# Mutating a nanobody against naphthalene 1,2-dioxygenase

The starting design is a nanobody (VHH) modelled against naphthalene 1,2-dioxygenase from Pseudomonadota, of which the target sequence may be just one domain.

Target: MSGDWIDVAAQTDLPDNDVVAVRAGNGEIALYAVDGTVYATDNVCTHGNARLCDGFLEGAEIECPLHQGRFDVRTGQALCAPLTDDLRTYPVKIADGRVFVQVG

Starting nanobody: QVQLVESGGGLVQAGGSLRLSCAASGFPVRYYAIAWFRRAPGKEREFVAYITPVDDSTEYTDSVKGRFTISRDHAKNTVSLQMNSLRPEDTAVYYCAKVKWRGGEPHLYWGQGTRVTVSA

Here is the predicted structure of the unmutated complex.
């Protein structure tokens, strides 16, 4: 059993097939809506200070605005190897029209 | 429907100030990066200032640092650009934008712009 579930957004604020940024505890989290499923990763790209919420989400892939590297948002996997570390992902649940992320 | 409307432009003498406003509808600005760009006569649009979601961190192009301040008002769903110590080279149409980046190029959702003219 890891960390608390934190209410981070209204579900209606999440546009389909796009990314937004929210705060969850001390962390900055990117939320991605991919074909009706919400995923969560760190919002800061692993190899720079670029924010992933500023990038384009294509399918399940997010492109870093600074280096054009891509990550799979469902798994955090860096797709432009080999020097880019994977993103940390977080569990997500939807309850009563709200989006929760588990951090901790 | 996403919409951004800029206002606050006008004619001002060098050394003067203006405050531009960007009113958003169709999305809450607090979840997105919002930027100001400008287009001088005969030139391409250029980045001016940027405010991030979450912590409201800001970045500025070098030529406006110390003179321009970008800020966000969550209750009014607006972003503002306070422009002090204006110079003739700041003359441009100013656009606010919701910014996304792909392939190193900005993809922008922006309004009609507001004209700023700085006379010598």
């Amino acid at each position: 059993m890891s960390g608390d579930w934190i209410d981070v957004a209204a579900q209606t604020d999440l546009p389909d097939n796009d990314v937004v940024a929210v705060r969850a505890g001390n962390g900055e989290i990117a939320l991605y809506a991919v074909d009706g499923t919400v995923y969560a990763t760190d919002n800061v790209c692993t190899h720079g200070n670029a924010r992933l919420c500023d990038g384009f989400l294509e399918g399940a892939e997010i492109e870093c605005p600074l280096h054009q590297g891509r990550f799979d948002v469902r798994t955090g996997q860096a797709l432009c190897a080999p020097l880019t570390d994977d993103l940390r992902t977080y569990p997500v649940k939807i309850a009563d029209g709200r989006v929760f992320v588990q951090v901790g | 429907q996403v919409q951004l409307v800029e206002s606050g432009g006008g004619l001002v003498q060098a050394g003067g100030s203006l405050r531009l406003s960007c009113a958003a509808s169709g999305f809450p600005v607090r979840y997105y990066a919002i930027a100001w760009f400008r287009r001088a006569p005969g030139k391409e649009r250029e980045f001016v200032a940027y405010i991030t979601p979450v912590d409201d961190s800001t970045e500025y192009t070098d030529s406006v640092k110390g003179r321009f301040t970008i800020s966000r008002d969550h209750a009014k769903n607006t972003v503002s650009l306070q422009m002090n110590s204006l110079r003739p080279e700041d003359t441009a149409v100013y656009y606010c934008a919701k910014v996304k980046w792909r392939g190193g190029e900005p993809h922008l959702y922006w309004g009609q712009g507001t004209r700023v003219t700085v006379s010598a």

Residues are numbered sequentially along each chain, not by an antibody scheme. In CDR1, Pro28 and Tyr31 rest on the target's Asp13, while Tyr31 and Tyr32 cover its Val20. In CDR2, Val54 lies along the target strand from Ala21 to Arg23, and Asp55 pairs with target Arg51. In CDR3, Lys100 and Arg102 form salt bridges with target Asp18 and Glu58, respectively, and join His107 around target Phe56.

However plausible they look, all structures and binding effects here are computed, not measured. Each round mutates the baseline, meaning the best design so far.

## Round 1: Arg102Gly

Arg102Gly is predicted to impair binding and is dropped. The CDR3 arginine lies against target Phe56 and pairs with Glu58. Glycine can do neither and makes the loop more flexible, which may explain the loss, although the mutant cannot be placed reliably on the target.

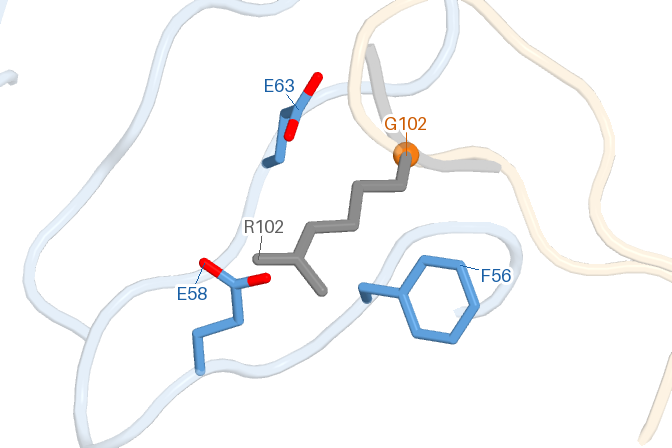
Arg102Gly near target Phe56, Glu58 and Glu63, with the old side chain in gray, the new in orange and target residues in blue. Dashes in these pictures mark polar contacts in a single prediction; only those that persist from model to model count as bonds in the text.

## Round 2: Ala33Arg

With Ala33Arg, predicted affinity rises sharply. Alanine in CDR1 hardly reaches target Asp54, whereas the long, positive arginine forms a salt bridge with it. Binder Tyr32 and Thr52 also gain hydrogen bonds to target Asp18 and Arg51, respectively. These gains apparently outweigh the nearby positive charge of Arg51 and a lost hydrogen bond from binder Tyr50 to Asp54. Arg33 joins the baseline.

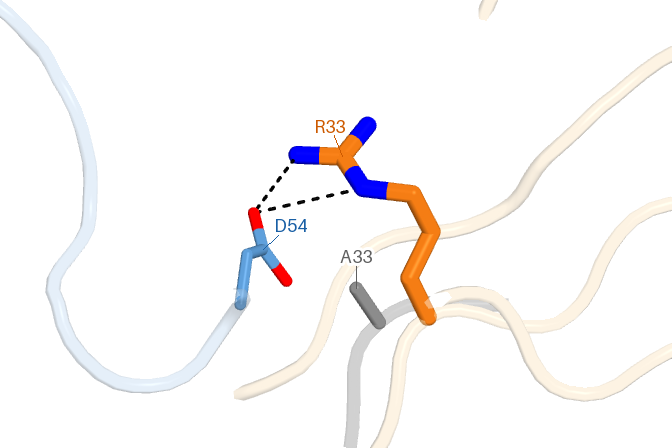
Ala33Arg beside target Asp54.

## Round 3: Thr52Arg/Pro53Met/His107Ser

Thr52Arg/Pro53Met/His107Ser scores far below the baseline and is discarded. Beforehand, Thr52 hydrogen-bonds to target Arg51, Pro53 grazes Arg51 and Cys53, and His107 leans on Phe56. The mutant has no dependable modelled position. Repulsion between arginines, a reshaped CDR2 and lost ring packing in CDR3 are all possible causes, but they cannot be separated.

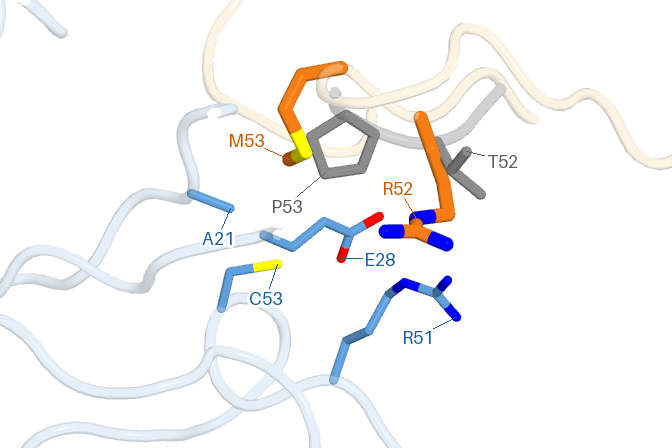
Pro53Met and Thr52Arg with target Ala21, Glu28, Arg51 and Cys53.

## Round 4: Asp55Tyr

Asp55Tyr leaves predicted affinity about unchanged. The CDR2 aspartate has mixed surroundings, pairing with target Arg51 while sitting near the negative Glu28. Tyrosine gives up both the attraction and the repulsion, lying against target Arg23 and Glu28 and hydrogen-bonding to the Asn26 backbone. Binder Thr52 also loses its bond to Arg51. The exchange appears even, and Asp55 stays.

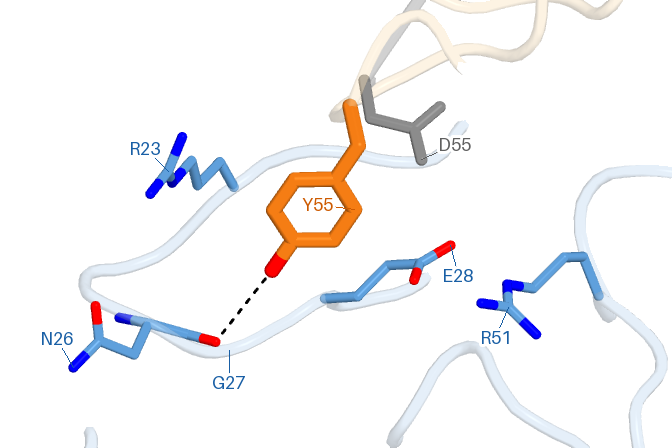
Asp55Tyr among target Arg23, Asn26, Glu28 and Arg51.

## Round 5: Lys100Phe/Gly103Tyr/Gly104Tyr

The Lys100Phe/Gly103Tyr/Gly104Tyr variant is expected to be a much weaker binder and is not kept. In the baseline, Lys100 pairs with target Asp18 and bonds to the backbone of Cys53 and Gly55, while the binder's Gly103 backbone bonds to target Glu63. Phenylalanine cannot replace lysine's polar contacts, and tyrosines in place of glycines may crowd CDR3. With no trustworthy structure for the mutant, either explanation is conjecture.

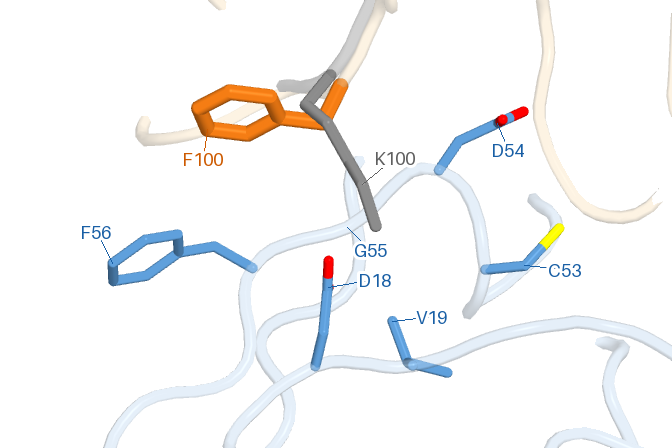
Lys100Phe with target Asp18, Val19 and Cys53 through Phe56.

## Round 6: Thr52Ser

Thr52Ser scores about level with the baseline. Both side chains carry a hydroxyl and both hydrogen-bond to target Arg51, so threonine's extra methyl group seems to contribute little. The baseline keeps Thr52.

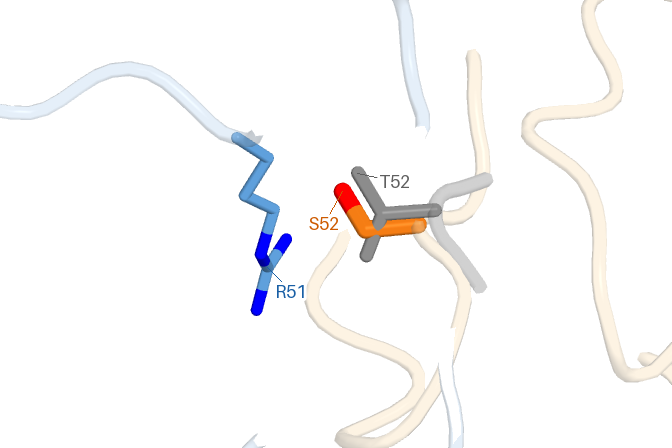
Thr52Ser next to target Arg51.

## Round 7: Pro53Leu

Predicted affinity falls steeply with Pro53Leu. Proline only brushes the target, while leucine presses against its Ala21 and Cys53, and the neighboring binder Val54 loses contact with target Val22. Added contact need not help: the compact, rigid proline may hold CDR2 in a shape that suits this strand. That would also fit round 3, and Pro53 remains.

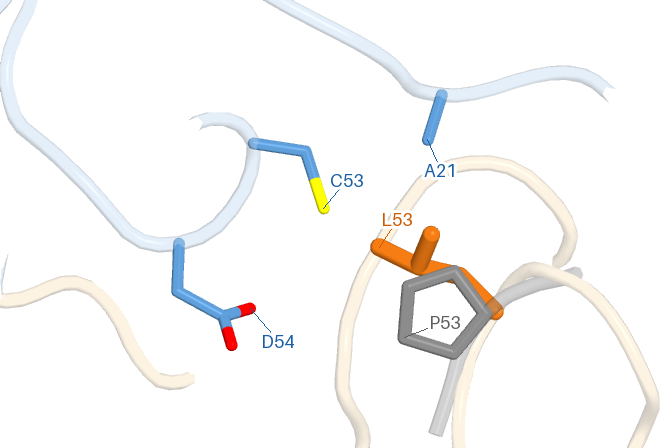
Pro53Leu with target Ala21, Cys53 and Asp54.

## Round 8: Pro28Leu

Pro28Leu is predicted to improve binding and is carried forward. At this CDR1 position, both residues rest against Asp13, in a target helix, and elsewhere binder Thr52 loses its hydrogen bond to target Arg51. These contacts do not explain the gain, though leucine may fit the surface more closely or let the loop relax.

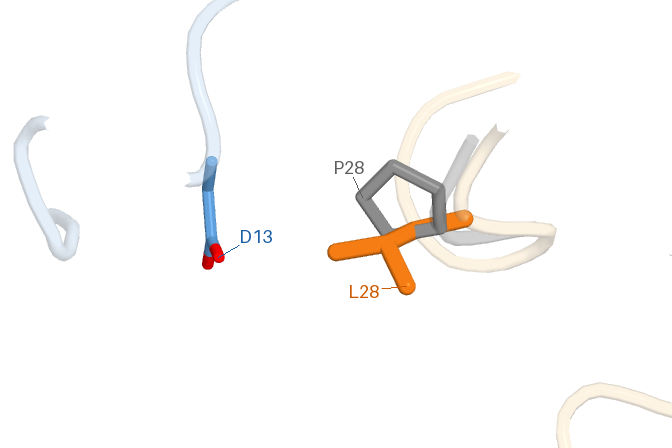
Pro28Leu beside target Asp13.

## Round 9: Val99Tyr

The Val99Tyr variant is predicted to bind worse, so the baseline stands. Either side chain at this CDR3 position makes only marginal contact with target Asp54, and binder Thr52 regains its bond to target Arg51. Nothing in the contacts accounts for the decline.

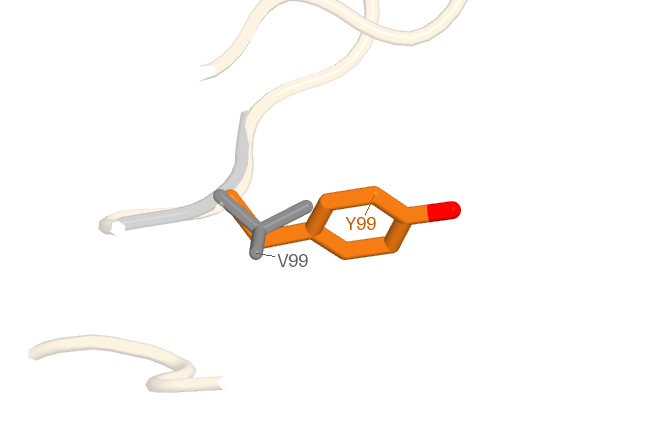
Val99Tyr, with no target residue close enough to be drawn.

## Round 10: Gly104Thr

Gly104Thr scores below the baseline and is set aside. Glycine skims target Glu63, Pro65 and Gln68, whereas threonine finds no lasting contact. Binder Gly103 loses its backbone bond to Glu63, although Arg102 gains a salt bridge to that same target residue. This stretch of CDR3 may need a backbone shape that glycine adopts more easily than the branched threonine.

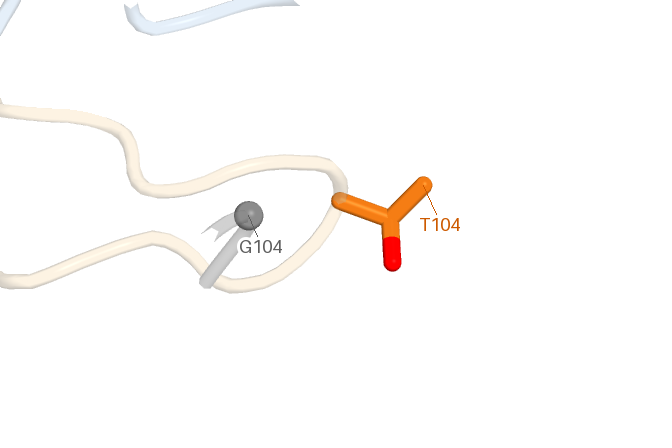
Gly104Thr, with the old binder laid onto the new pose and no target residue near enough to draw.

## Round 11: Leu28Ala/Val54Ile/His107Tyr

Predicted affinity falls with Leu28Ala/Val54Ile/His107Tyr, and none of the three is kept. Ile54 touches the same target residues as valine, and Tyr107 still lies on target Phe56. Ala28, however, no longer holds against target Asp13, and binder Gly103 loses its bond to target Glu63. The shortened side chain at position 28 is a reasonable suspect, but it is not tested alone.

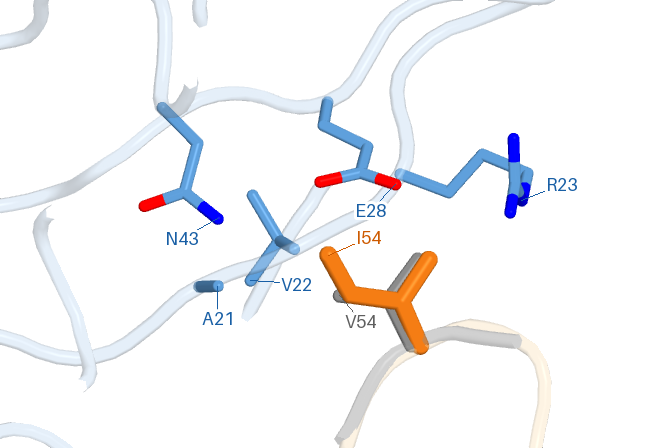
Val54Ile with target Ala21, Val22, Arg23 and Glu28.

## Round 12: Thr52Ser/Val99Tyr/Trp101Ser

Thr52Ser/Val99Tyr/Trp101Ser makes no clear difference to predicted binding, so the baseline is unchanged. Ser52 hydrogen-bonds to target Arg51, and Tyr99 scarcely meets target Asp54. Ser101 gives up tryptophan's packing on target Asp54 and Pro65, but keeps the main-chain bond to Asp54 and adds a hydrogen bond to the Pro65 backbone. Since Val99Tyr alone is unfavorable, one or both serines seem to offset its cost.

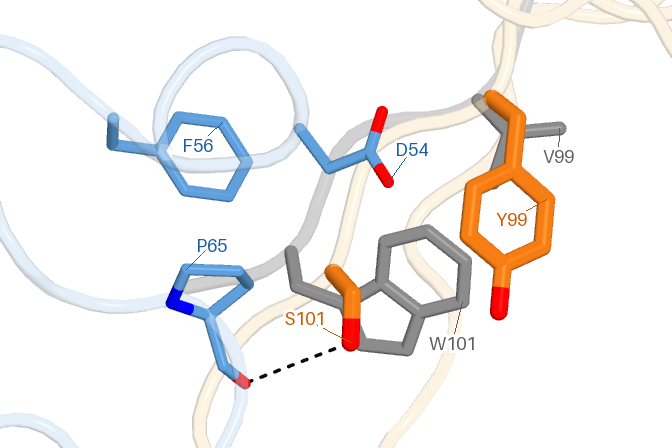
Trp101Ser and Val99Tyr near target Asp54, Phe56 and Pro65.

## Round 13: Thr52Glu

Thr52Glu is expected to give a weaker binder and is not adopted. Where threonine only grazes target Arg51, glutamate forms a salt bridge, but binder Asp55 loses its own bridge to that arginine. The new negative charge also sits near target Asp54. The mutation therefore appears to swap one ion pair for another while adding repulsion.

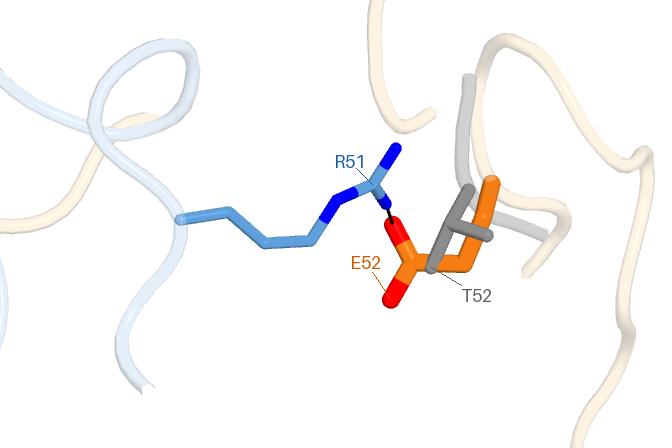
Thr52Glu beside target Arg51.

## Round 14: Lys100Val

Lys100Val is predicted to impair binding severely, and lysine stays. Valine still touches target Phe56, but loses the salt bridge to Asp18, the bonds to the Cys53 and Gly55 backbone and the packing on Asp54. Binder His107 also leaves Phe56. Lysine probably suits this site because its hydrocarbon stem packs while its charged tip reaches several oxygen atoms.

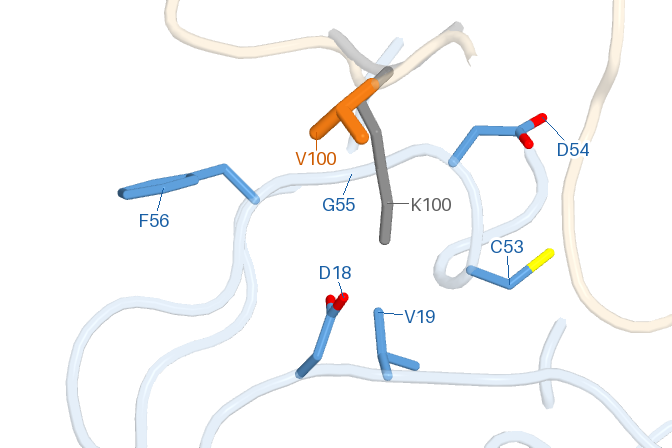
Lys100Val with target Asp18, Val19 and Cys53 through Phe56.

## Round 15: Tyr32Lys

With Tyr32Lys, the design is predicted to bind worse. Tyrosine's hydrogen bond to target Asp18 becomes a salt bridge, and the new lysine also bonds to the target backbone at Val19 and Cys53. Meanwhile, binder Lys100 loses its hold on target Cys53, Asp54 and Gly55. The two lysines seem to compete for one site, and Tyr32 is retained.

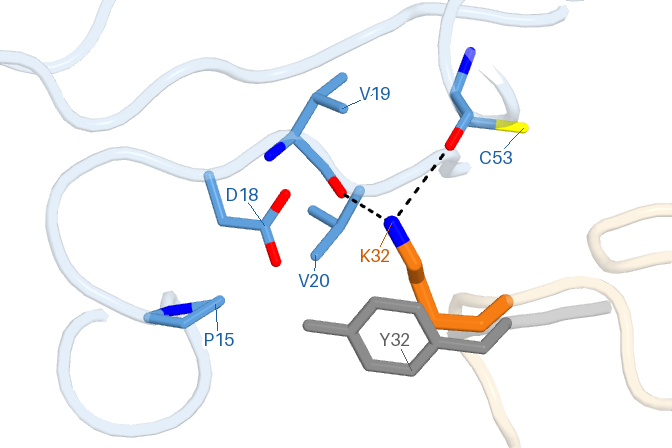
Tyr32Lys among target Asp18, Val19, Val20 and Cys53.

## Round 16: Val99Tyr/Trp101Ser/Leu108Gly

Val99Tyr/Trp101Ser/Leu108Gly scores above the baseline, and all three mutations are carried forward. Tyr99 now packs against target Asp54, and Ser101 again trades tryptophan's packing for a bond to the target's Pro65 backbone. Binder Tyr31 and Tyr32 gain bonds to the target backbone at Ala21 and Val19, while binder Asp55 and Gly103 lose their links to Arg51 and Glu63.

Position 108 has no stable target contact before or after. Comparison with round 12 suggests that glycine there helps indirectly, perhaps by letting CDR3 settle differently, but that variant also differs at position 52, so the credit belongs to the combination.

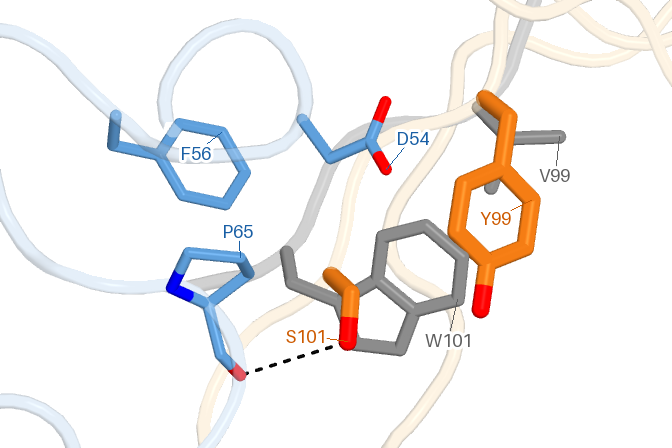
Trp101Ser and Val99Tyr with target Asp54, Phe56 and Pro65.

## Round 17: Lys100Ser

Predicted affinity falls with Lys100Ser, which is dropped. Serine still touches target Asp54 but loses lysine's contacts with Asp18, Cys53, Gly55 and Phe56. Binder Tyr31, Tyr32 and Val54 also lose hydrogen bonds to target Ala21, Val19 and Arg23. A small polar group apparently cannot stand in for lysine's reach and charge.

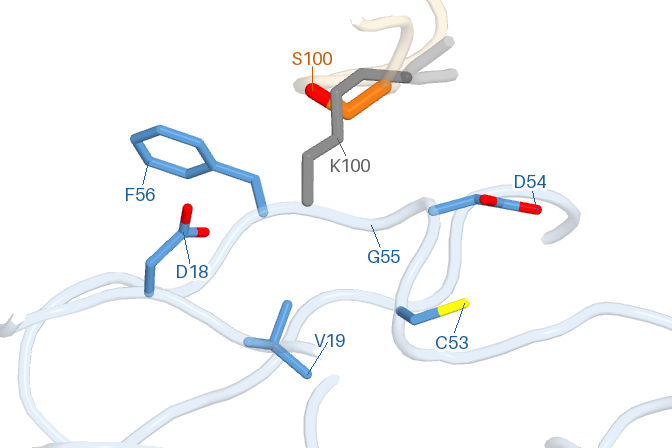
Lys100Ser with target Asp18, Val19 and Cys53 through Phe56.

## Round 18: Ser101Met

The Ser101Met variant is expected to be a weaker binder, so Ser101 remains. Methionine preserves the main-chain bond to target Asp54 but has no hydroxyl to offer the Pro65 backbone. The same bonds from binder Tyr31, Tyr32 and Val54 disappear as in round 17, although Asp55 regains its bridge to target Arg51. Serine may help seat the other loops as well as its own.

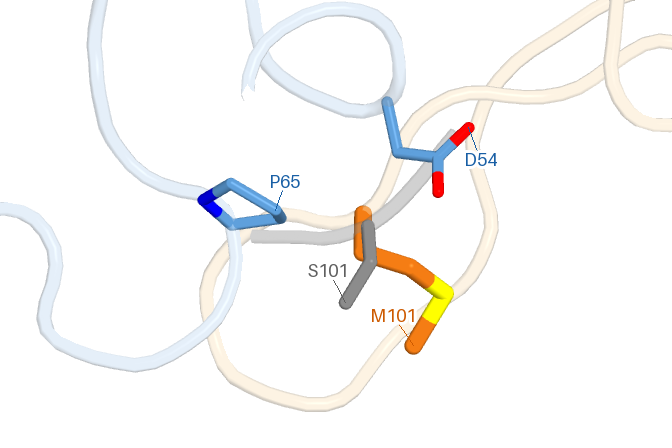
Ser101Met near target Asp54 and Pro65.

## The resulting design

The best design, from round 16, carries Pro28Leu/Ala33Arg/Val99Tyr/Trp101Ser/Leu108Gly. It is predicted to bind far better than the starting nanobody, and its interface is modelled with confidence.

Final nanobody: QVQLVESGGGLVQAGGSLRLSCAASGFLVRYYRIAWFRRAPGKEREFVAYITPVDDSTEYTDSVKGRFTISRDHAKNTVSLQMNSLRPEDTAVYYCAKYKSRGGEPHGYWGQGTRVTVSA

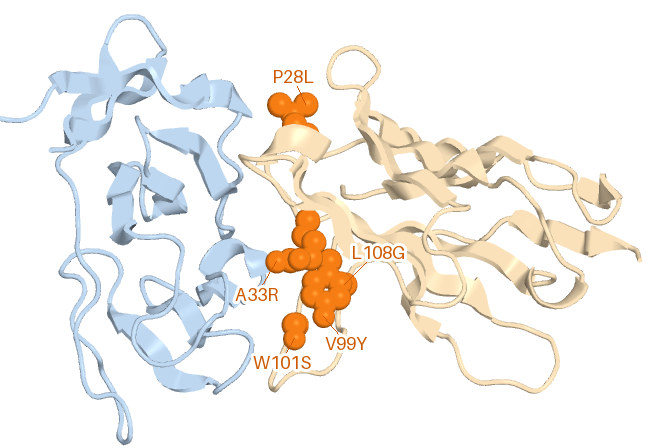
The whole final complex, with the target in pale blue, the binder in pale orange and side chains that differ from the start as orange spheres.

## What this target wants from a binder

The predictions favor long, positive side chains directed at the target's acidic residues: Arg33 at Asp54, Lys100 at Asp18 and Arg102 at Glu58 and Glu63. Arg33 brings the largest predicted gain, and every variant lacking Lys100 scores lower.

Around these charges, they favor nonpolar and aromatic packing, with binder Leu28 on target Asp13, Tyr31, Tyr32 and Val54 along the target strand from Val20 to Arg23, and His107 on target Phe56. Binder position 52 accepts either small hydroxyl side chain, and position 55 accepts aspartate or tyrosine. In CDR3, Tyr99, Ser101 and Gly108 are favored as a set, with serine bonding to the target backbone.

The predictions argue against replacing binder Pro53, enlarging Gly104, shortening Lys100 or Arg102, or introducing Tyr99 alone. They also disfavor a new salt bridge that displaces existing contacts, as lysine at position 32 and glutamate at position 52 both do.